A phenylalanine juts from one helix of the target, a LuxR C-terminal-related transcriptional regulator from Streptomyces lavendulae, offering a binder the broad face of its ring. Nothing here was measured: every structure and every effect on binding is a prediction.

Target sequence: MKGFVLTDRERAVVAYQAIGLSITRIAFFVGRSRETVRDHLERARIKAGASNAANLIDAAYRFQALPRPAPEPRTFTITARQQRGLELVAQGRTGRGAAQRLGISHQEFEAEIRRLRTLMKATSRAHMVSRGWALRLLE

Starting binder: DDDDDDDDEKAINLIAIKFLSRRGNPTKARKLINKVFKIFKKGVKKSGVPFSLKTKRKMFRKALAKIMKSGNIDDAEEIIEEVIAEVKAKLKK

Co-folded model of the target and the binder:
Amino acid sequence: MKGFVLTDRERAVVAYQAIGLSITRIAFFVGRSRETVRDHLERARIKAGASNAANLIDAAYRFQALPRPAPEPRTFTITARQQRGLELVAQGRTGRGAAQRLGISHQEFEAEIRRLRTLMKATSRAHMVSRGWALRLLE
Amino acid sequence: DDDDDDDDEKAINLIAIKFLSRRGNPTKARKLINKVFKIFKKGVKKSGVPFSLKTKRKMFRKALAKIMKSGNIDDAEEIIEEVIAEVKAKLKK
């Protein structure tokens, strides 16, 4: 799959989601209803072939529908499990599917992702993916 | 008054384009937008006017556009106060 093109409104909404804004906050900033913002995100996901919001952000950077973020210095380290967990999130795996691939319980996976999200100063899985690109944990 | 919507939409799209053209600094972009929104909420509360959601969206978009054009976040409080006062005065008509 080569790439995909977002409209200006789709691109704006995806960019705001990538920086960790909630649907409610995005709707306020772009002057649209929450339903309209969700529709723009859904259309973007369909164009990207993305399974969820985290996968949409990864695809947007990977295929450069958004410019990739400038590198940020990393002030922390992550474990190999955390690195693999982040990759599975970016690939659009569900928490249960990712846990199965890691050989841990769903509860353990969710706890691990919550710890990683705090460490990365992210507010959502989509924001974690964007932070992962900026920190060069994703490529 | 609805003529301002086109300029406000261009400003919001320009903010998204600035993320794109700078190769995106999500942390700085998030901090800037949250700071402007916080100042805006404080100004609306200080005004004592129960603006509608539609009106608040228009005021925020207009203020954000002006702040981005000024290029100086230090102007944000003054710009927001001016936009709120302008809209408050129009409601008296």

The binder was a helical miniprotein of 93 residues. Its second and third helices met that ring, the target's Phe28, and the neighboring Phe29. Its first helix lay along the target's Arg9, Ala12 and Tyr16, while the start of its second helix reached the target's Ile19, Gly20, Glu72 and Arg131. All changes were made in the binder, and each mutant was built on and compared with the baseline, the best design up to that point.

## Mutant 1: Phe40Leu

With Phe40Leu, predicted binding to the target got worse. Phe40, in the binder's second helix, had rested against the target's Phe28, and the mutant could not be placed reliably on the target. Leucine is hydrophobic but smaller and not flat, so it probably made a poorer partner for the ring.

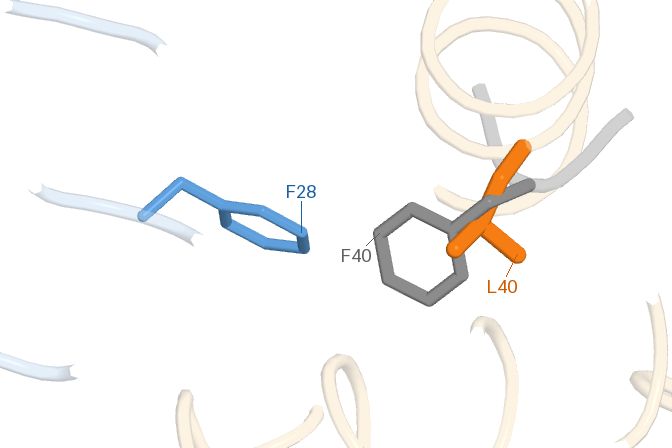
Phe40Leu beside the target's Phe28, with the old side chain in gray, the new one in orange and target residues in blue. Dashes in these pictures mark polar contacts in a single prediction; the text goes by what most predictions agree on, which may be fewer bonds.

## Mutant 2: Asn25Met + Arg61Glu

Adding Asn25Met + Arg61Glu was expected to make binding weaker. The binder's loop residue Asn25 had only grazed the target's Glu72, while Arg61, in the third helix, lay against the target's Gly31. No dependable complex emerged, leaving it unclear whether the loss of a polar amide or the reversal of charge was responsible.

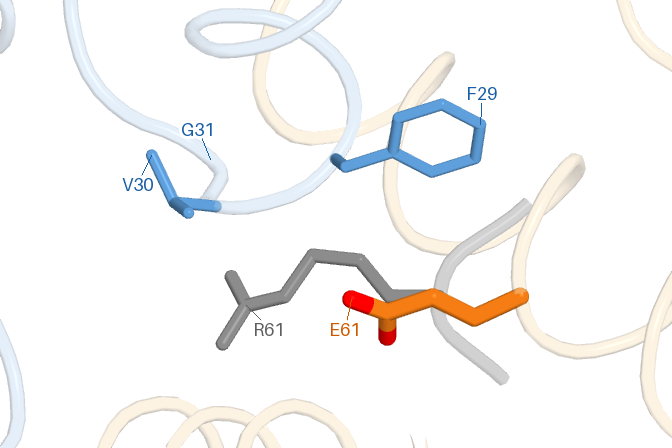
Arg61Glu near the target's Phe29, Val30 and Gly31.

## Mutant 3: Asn13Asp + Arg57Val

Asn13Asp + Arg57Val shifted predicted binding unfavorably, and the mutant's position on the target was uncertain. Asn13, in the first helix, had lain just within reach of the target's Asp8 and Ala12, so an aspartate there may have been repelled by Asp8. In the third helix, Arg57 had leaned on the target's Phe28 and hydrogen-bonded to the backbone of its Arg32, a bond that a valine side chain cannot make. Either change could have contributed.

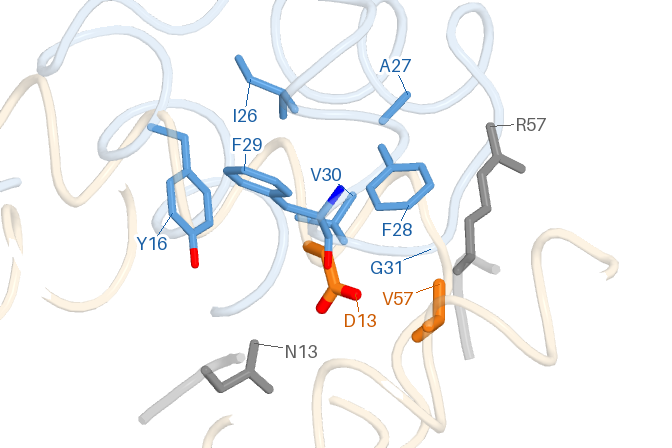
Arg57Val + Asn13Asp laid onto the earlier design's pose, with target residues including Tyr16, Phe28 and Gly31.

## Mutant 4: Asn13Ala

Swapping in Asn13Ala gave a stronger predicted binder. Where asparagine had made only glancing contact, alanine settled against the target's Asp8. Farther away, the binder's Asn25 closed on the target's Glu72, and its Pro26 on the target's Ser130 and Ala134. A small, helix-favoring residue may have let the whole binder sit more snugly. This mutant became the baseline.

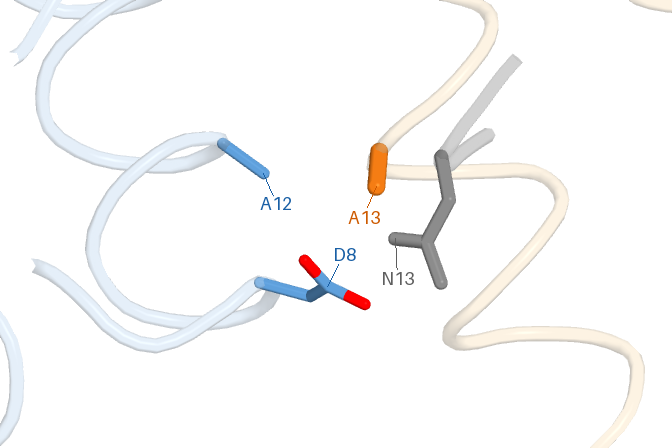
Asn13Ala beside the target's Asp8 and Ala12.

## Mutant 5: Leu20Ile + Arg30Phe

When it came to Leu20Ile + Arg30Phe, predicted binding got much worse, and no credible arrangement of the complex was found. Leu20, in the first helix, had touched the target's Ala15. Arg30, in the second, had lain against the target's Ile19 and donated hydrogen bonds to the backbone of Ile19 and Gly20. A phenyl ring cannot supply those bonds, although the altered branching at position 20 may also have mattered.

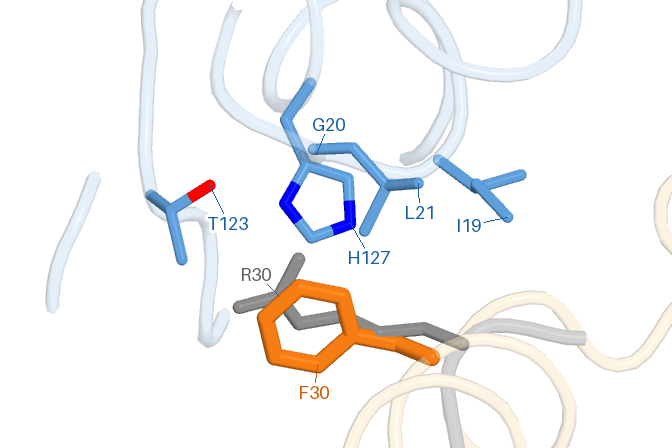
Arg30Phe near the target's Ile19, Gly20 and Leu21.

## Mutant 6: Arg57Gln + Phe60Trp

Introducing Arg57Gln + Phe60Trp was predicted to make binding much tighter. Both third-helix positions kept their partners on the target: Phe28 and Gly31 for residue 57, Phe28 and Phe29 for residue 60. Tryptophan offers a broader aromatic face, and glutamine removes a positive charge near the target's Arg32, but neither could be credited separately. The gain came even though the binder's Lys41 now approached the like-charged Arg25 of the target. Both changes were carried into the new baseline.

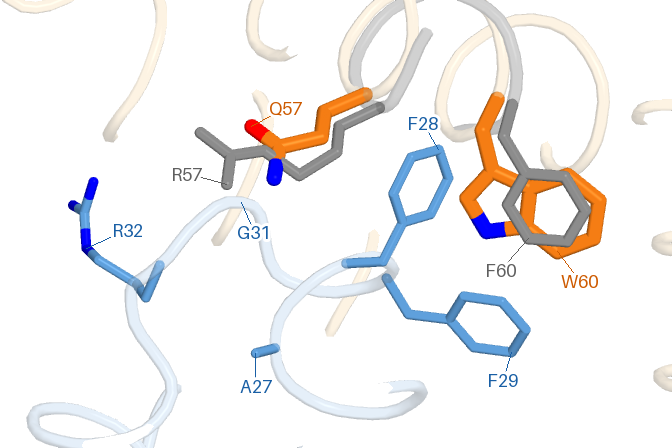
Arg57Gln + Phe60Trp against the target's Phe28, Phe29, Gly31 and Arg32.

## Mutant 7: Phe37Tyr

Phe37Tyr, placed in the baseline, left predicted binding about where it was. In the second helix, either ring lay against the target's Arg25, Phe28 and Phe29, suggesting that the added hydroxyl was simply tolerated. The binder's Leu20 reached the target's Tyr16 and its Lys41 drew away from Arg25, with no clear net benefit. Phenylalanine was retained.

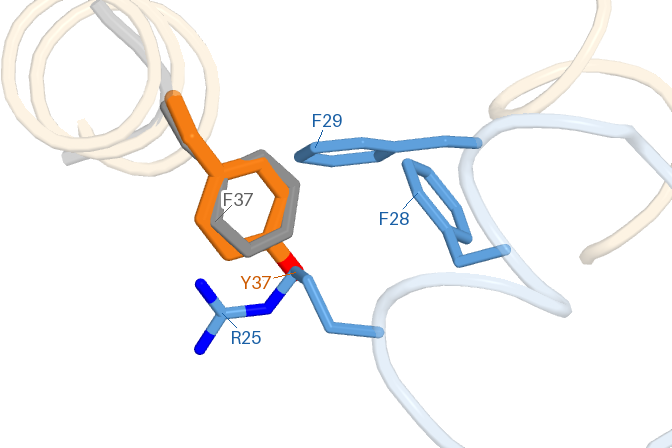
Phe37Tyr among the target's Arg25, Phe28 and Phe29.

## Mutant 8: Arg30Lys

With Arg30Lys swapped in, the design ended up a weaker predicted binder. Lysine preserved the positive charge and the contact with the target's Ile19, but lost the hydrogen bonds to the backbone of Ile19 and Gly20. Charge alone was apparently insufficient. Arginine's flat guanidinium group can address neighboring carbonyls at once, which the shorter lysine does less readily.

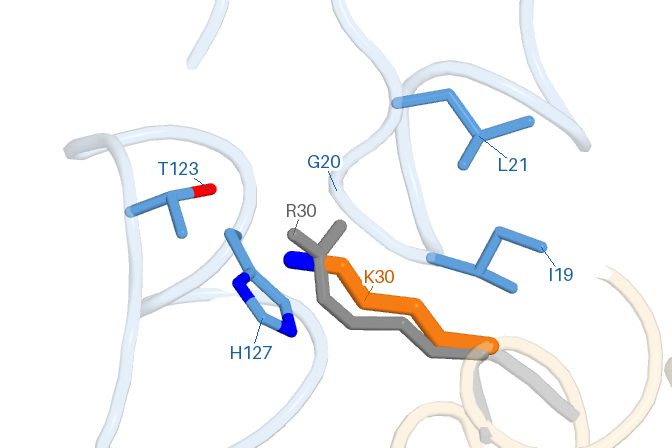
Arg30Lys near the target's Ile19, Gly20 and Leu21.

## Mutant 9: Arg30Leu

In the case of Arg30Leu, computed binding got far worse. Leucine touched the target's Leu21 instead of Ile19 and formed no hydrogen bonds to the backbone. The binder's Thr27 also lost its bond to the target's Glu72, though it now pressed against Arg131. The new hydrophobic contact seemed a poor exchange for this polar network.

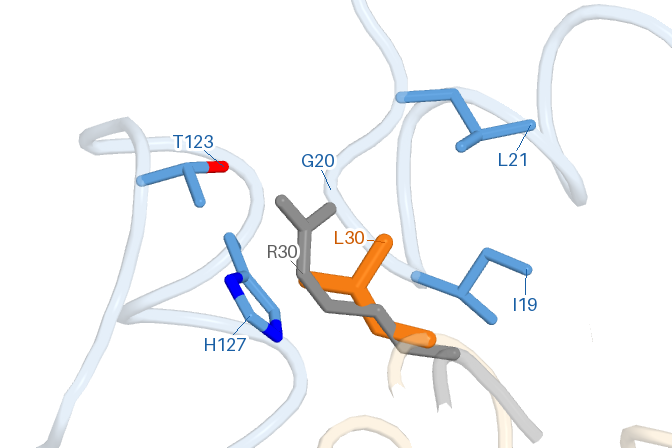
Arg30Leu near the target's Ile19, Gly20 and Leu21.

## Mutant 10: Asn25Val + Arg30Val

Adding Asn25Val + Arg30Val was expected to weaken binding greatly, and the mutant had no well-defined place on the target. In the baseline, Asn25 rested on the target's Glu72 and Arg30 held the backbone of its Ile19 and Gly20. Removing the arginine was a plausible cause, given the preceding single changes, but the valine in the loop could not be excluded.

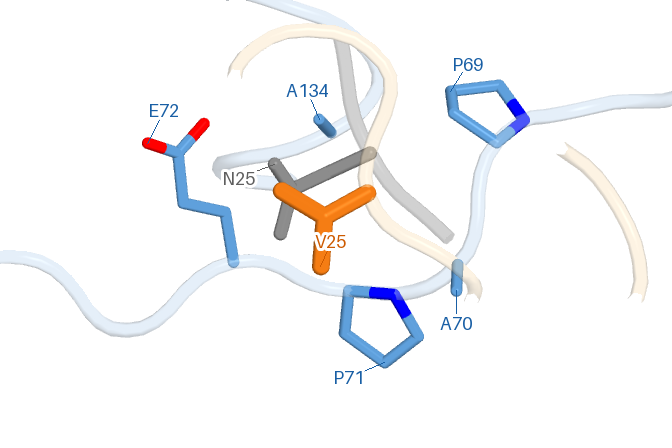
Asn25Val laid onto the earlier design's pose, near the target's Ala70, Pro71 and Glu72.

## Mutant 11: Thr27Ala

Thr27Ala moved predicted binding in an unfavorable direction. Near the start of the second helix, threonine had hydrogen-bonded to the target's Glu72 and Arg131, whereas alanine merely touched Arg131. A hydroxyl can both donate and accept, which probably suited it to lie between an acid and a base. Other contacts shifted too: the binder's Ile17 met the target's Ala12 and Ala15, while its Ala13, Leu20 and Ile33 each lost a partner.

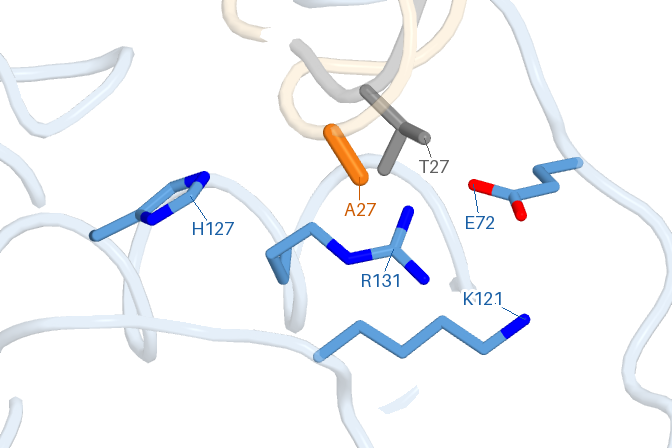
Thr27Ala near the target's Glu72 and Arg131.

## Mutant 12: Arg61Val

Substituting Arg61Val produced a weaker binder in the prediction. Arginine had only skimmed the target's Phe29, Val30 and Gly31, and valine just brushed Phe29. Such light contacts did not explain the loss well, although valine's lower preference for helices may have played a part.

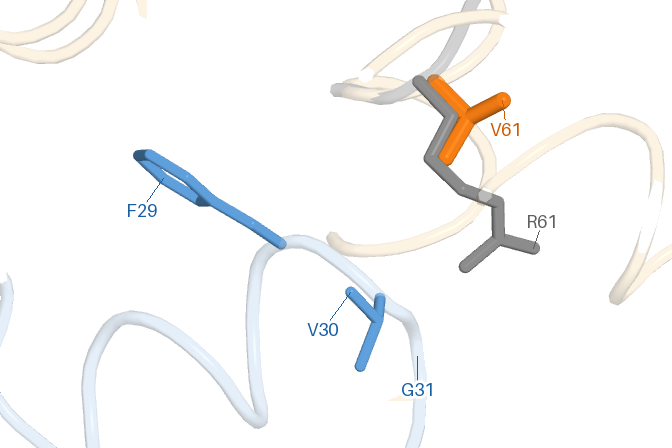
Arg61Val near the target's Phe29, Val30 and Gly31.

## Mutant 13: Pro26Ile

With Pro26Ile, predicted binding stayed roughly where it was. Proline, at the head of the second helix, had fitted against the target's Ile19, Ser130, Arg131 and Ala134, and isoleucine kept all but Arg131. Unlike proline, it has a backbone NH, and the binder's backbone at positions 26 and 27 now bonded to the target's Glu72. These gains may have been offset by the loss of proline's rigidity. The change was not kept.

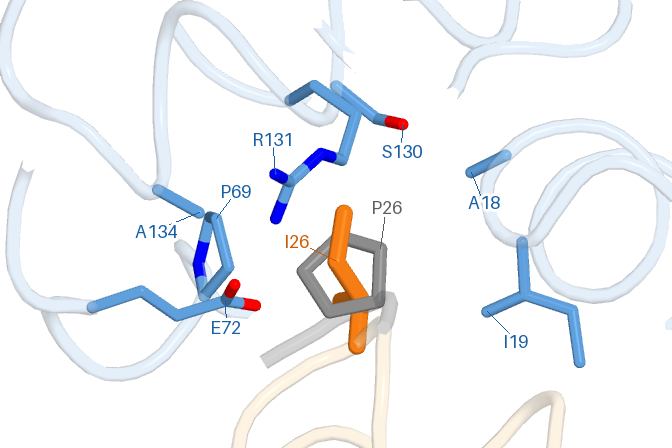
Pro26Ile among the target's Ile19, Glu72, Ser130, Arg131 and Ala134.

## Mutant 14: Arg30Glu + Gln57Trp

Introducing Arg30Glu + Gln57Trp was predicted to make binding far weaker, with no trustworthy model of the complex. Glutamate replaced a hydrogen-bond donor with a negative charge near the backbone carbonyls of the target's Ile19 and Gly20. Tryptophan put a bulky ring where glutamine had fitted against the target's Phe28 and Gly31. Both were plausible liabilities, and their effects could not be separated.

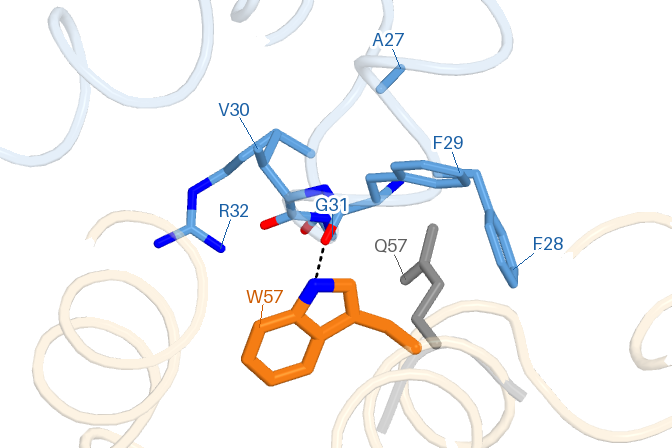
Gln57Trp near the target's Phe28, Gly31 and Arg32.

## Mutant 15: Pro26Leu

Placed in the baseline, Pro26Leu left computed binding essentially unaltered. Leucine kept proline's contacts with the target's Ile19 and Ser130, and reached Pro69 in place of Arg131 and Ala134. The backbone bonds to the target's Glu72 appeared again. This recess seemed to accept nonpolar side chains of several shapes, and proline stayed.

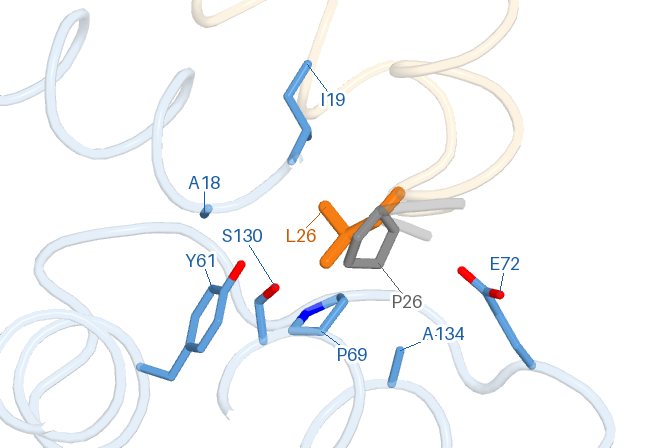
Pro26Leu among the target's Ile19, Pro69, Glu72 and Ser130.

## Mutant 16: Asn25Gly + Trp60Phe

Swapping in Asn25Gly + Trp60Phe left a weaker predicted binder. Asparagine had rested on the target's Glu72, whereas glycine scarcely reached it or Ala70. Phenylalanine still met the target's Phe28 and Phe29, though with a smaller ring. A new backbone bond from the binder's Thr27 to Glu72 and the retreat of its Lys41 from the target's Arg25 did not compensate. The result was consistent with a benefit from tryptophan, but a floppier loop could also explain it.

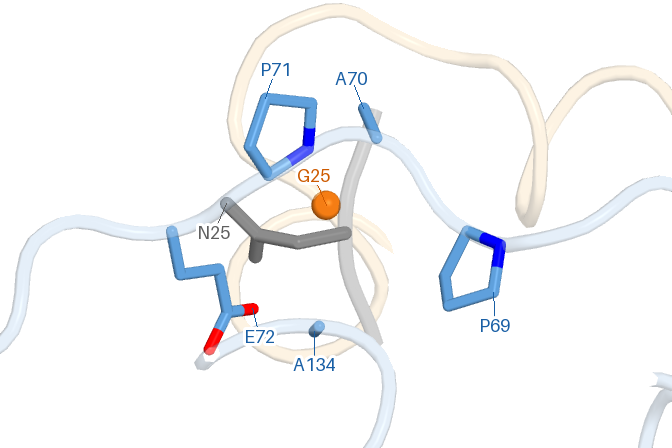
Asn25Gly near the target's Ala70, Pro71 and Glu72.

## Mutant 17: Gln57Phe

As for Gln57Phe, predicted binding got much worse. Glutamine had lain against the target's Phe28 and Gly31, while phenylalanine touched Val30 and Gly31 and left Phe28 behind. The binder's Pro26 also lost the target's Ser130, although its Leu20 gained Tyr16. A rigid ring may have been unable to follow the path of a slender, flexible side chain, even beside an aromatic patch.

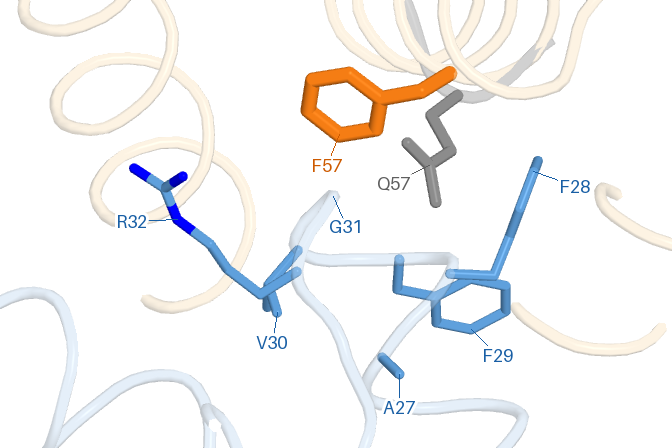
Gln57Phe near the target's Phe28, Val30 and Gly31.

## Mutant 18: Ile12Ala

Adding Ile12Ala was expected to make binding tighter. In the baseline, this first-helix isoleucine made only marginal contact with the target's Tyr16 and Phe29, whereas alanine nestled against the target's Val30. As at position 13, a small residue that favors helices may have allowed a closer approach. This mutant became the baseline.

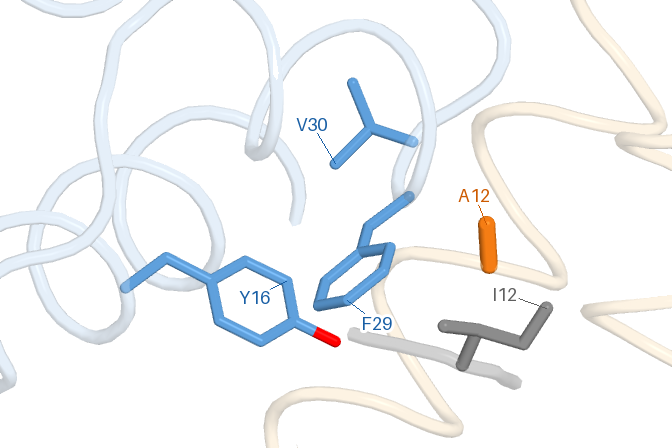
Ile12Ala near the target's Tyr16, Phe29 and Val30.

## Mutant 19: Arg30Tyr

Arg30Tyr, placed in this baseline, shifted predicted binding unfavorably. Tyrosine lay against the target's Gly20 and Leu21, and the binder's Ile33 also reached Leu21. Despite its hydroxyl, however, tyrosine did not reproduce arginine's hydrogen bonds to the backbone of the target's Ile19 and Gly20. Once more, added packing apparently failed to replace them.

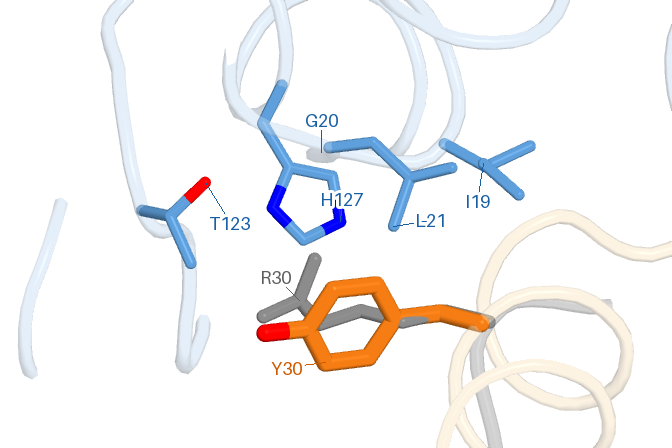
Arg30Tyr near the target's Ile19, Gly20 and Leu21.

## The resulting design

The best design overall was mutant 18, carrying Ile12Ala + Asn13Ala + Arg57Gln + Phe60Trp. Its predicted binding was far better than that of the starting binder, and its interface was modelled with confidence.

Final binder: DDDDDDDDEKAAALIAIKFLSRRGNPTKARKLINKVFKIFKKGVKKSGVPFSLKTKQKMWRKALAKIMKSGNIDDAEEIIEEVIAEVKAKLKK

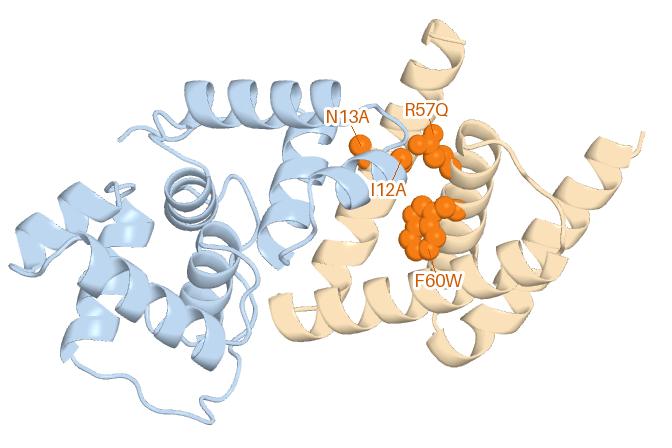
The whole final complex, with the target in pale blue, the binder in pale orange and the side chains that differ from the start as orange spheres.

The predictions favored aromatic cover for the target's Phe28 and Phe29, supplied by binder positions 37, 40 and 60. Position 37 accepted phenylalanine or tyrosine, while position 40 preferred phenylalanine to leucine. Trp60 and Gln57 were favored as a pair, and a ring at position 57 was best avoided.

Elsewhere the predictions favored specific hydrogen bonds. The backbone of the target's Ile19 and Gly20 called for arginine at binder position 30, where every replacement fared worse, alone or in combination. The target's Glu72 and Arg131 were better served by threonine than alanine at position 27. Beside it, position 26 accepted proline, isoleucine or leucine. Arg61 was worth keeping despite its light contacts, as was Asn25, although the latter was never tested alone.

Along the binder's first helix, the predictions favored alanine at positions 12 and 13, facing the target's Val30 and Asp8. Above all, they argued against trading the hydrogen bonds of binder positions 27 and 30 for hydrophobic contact.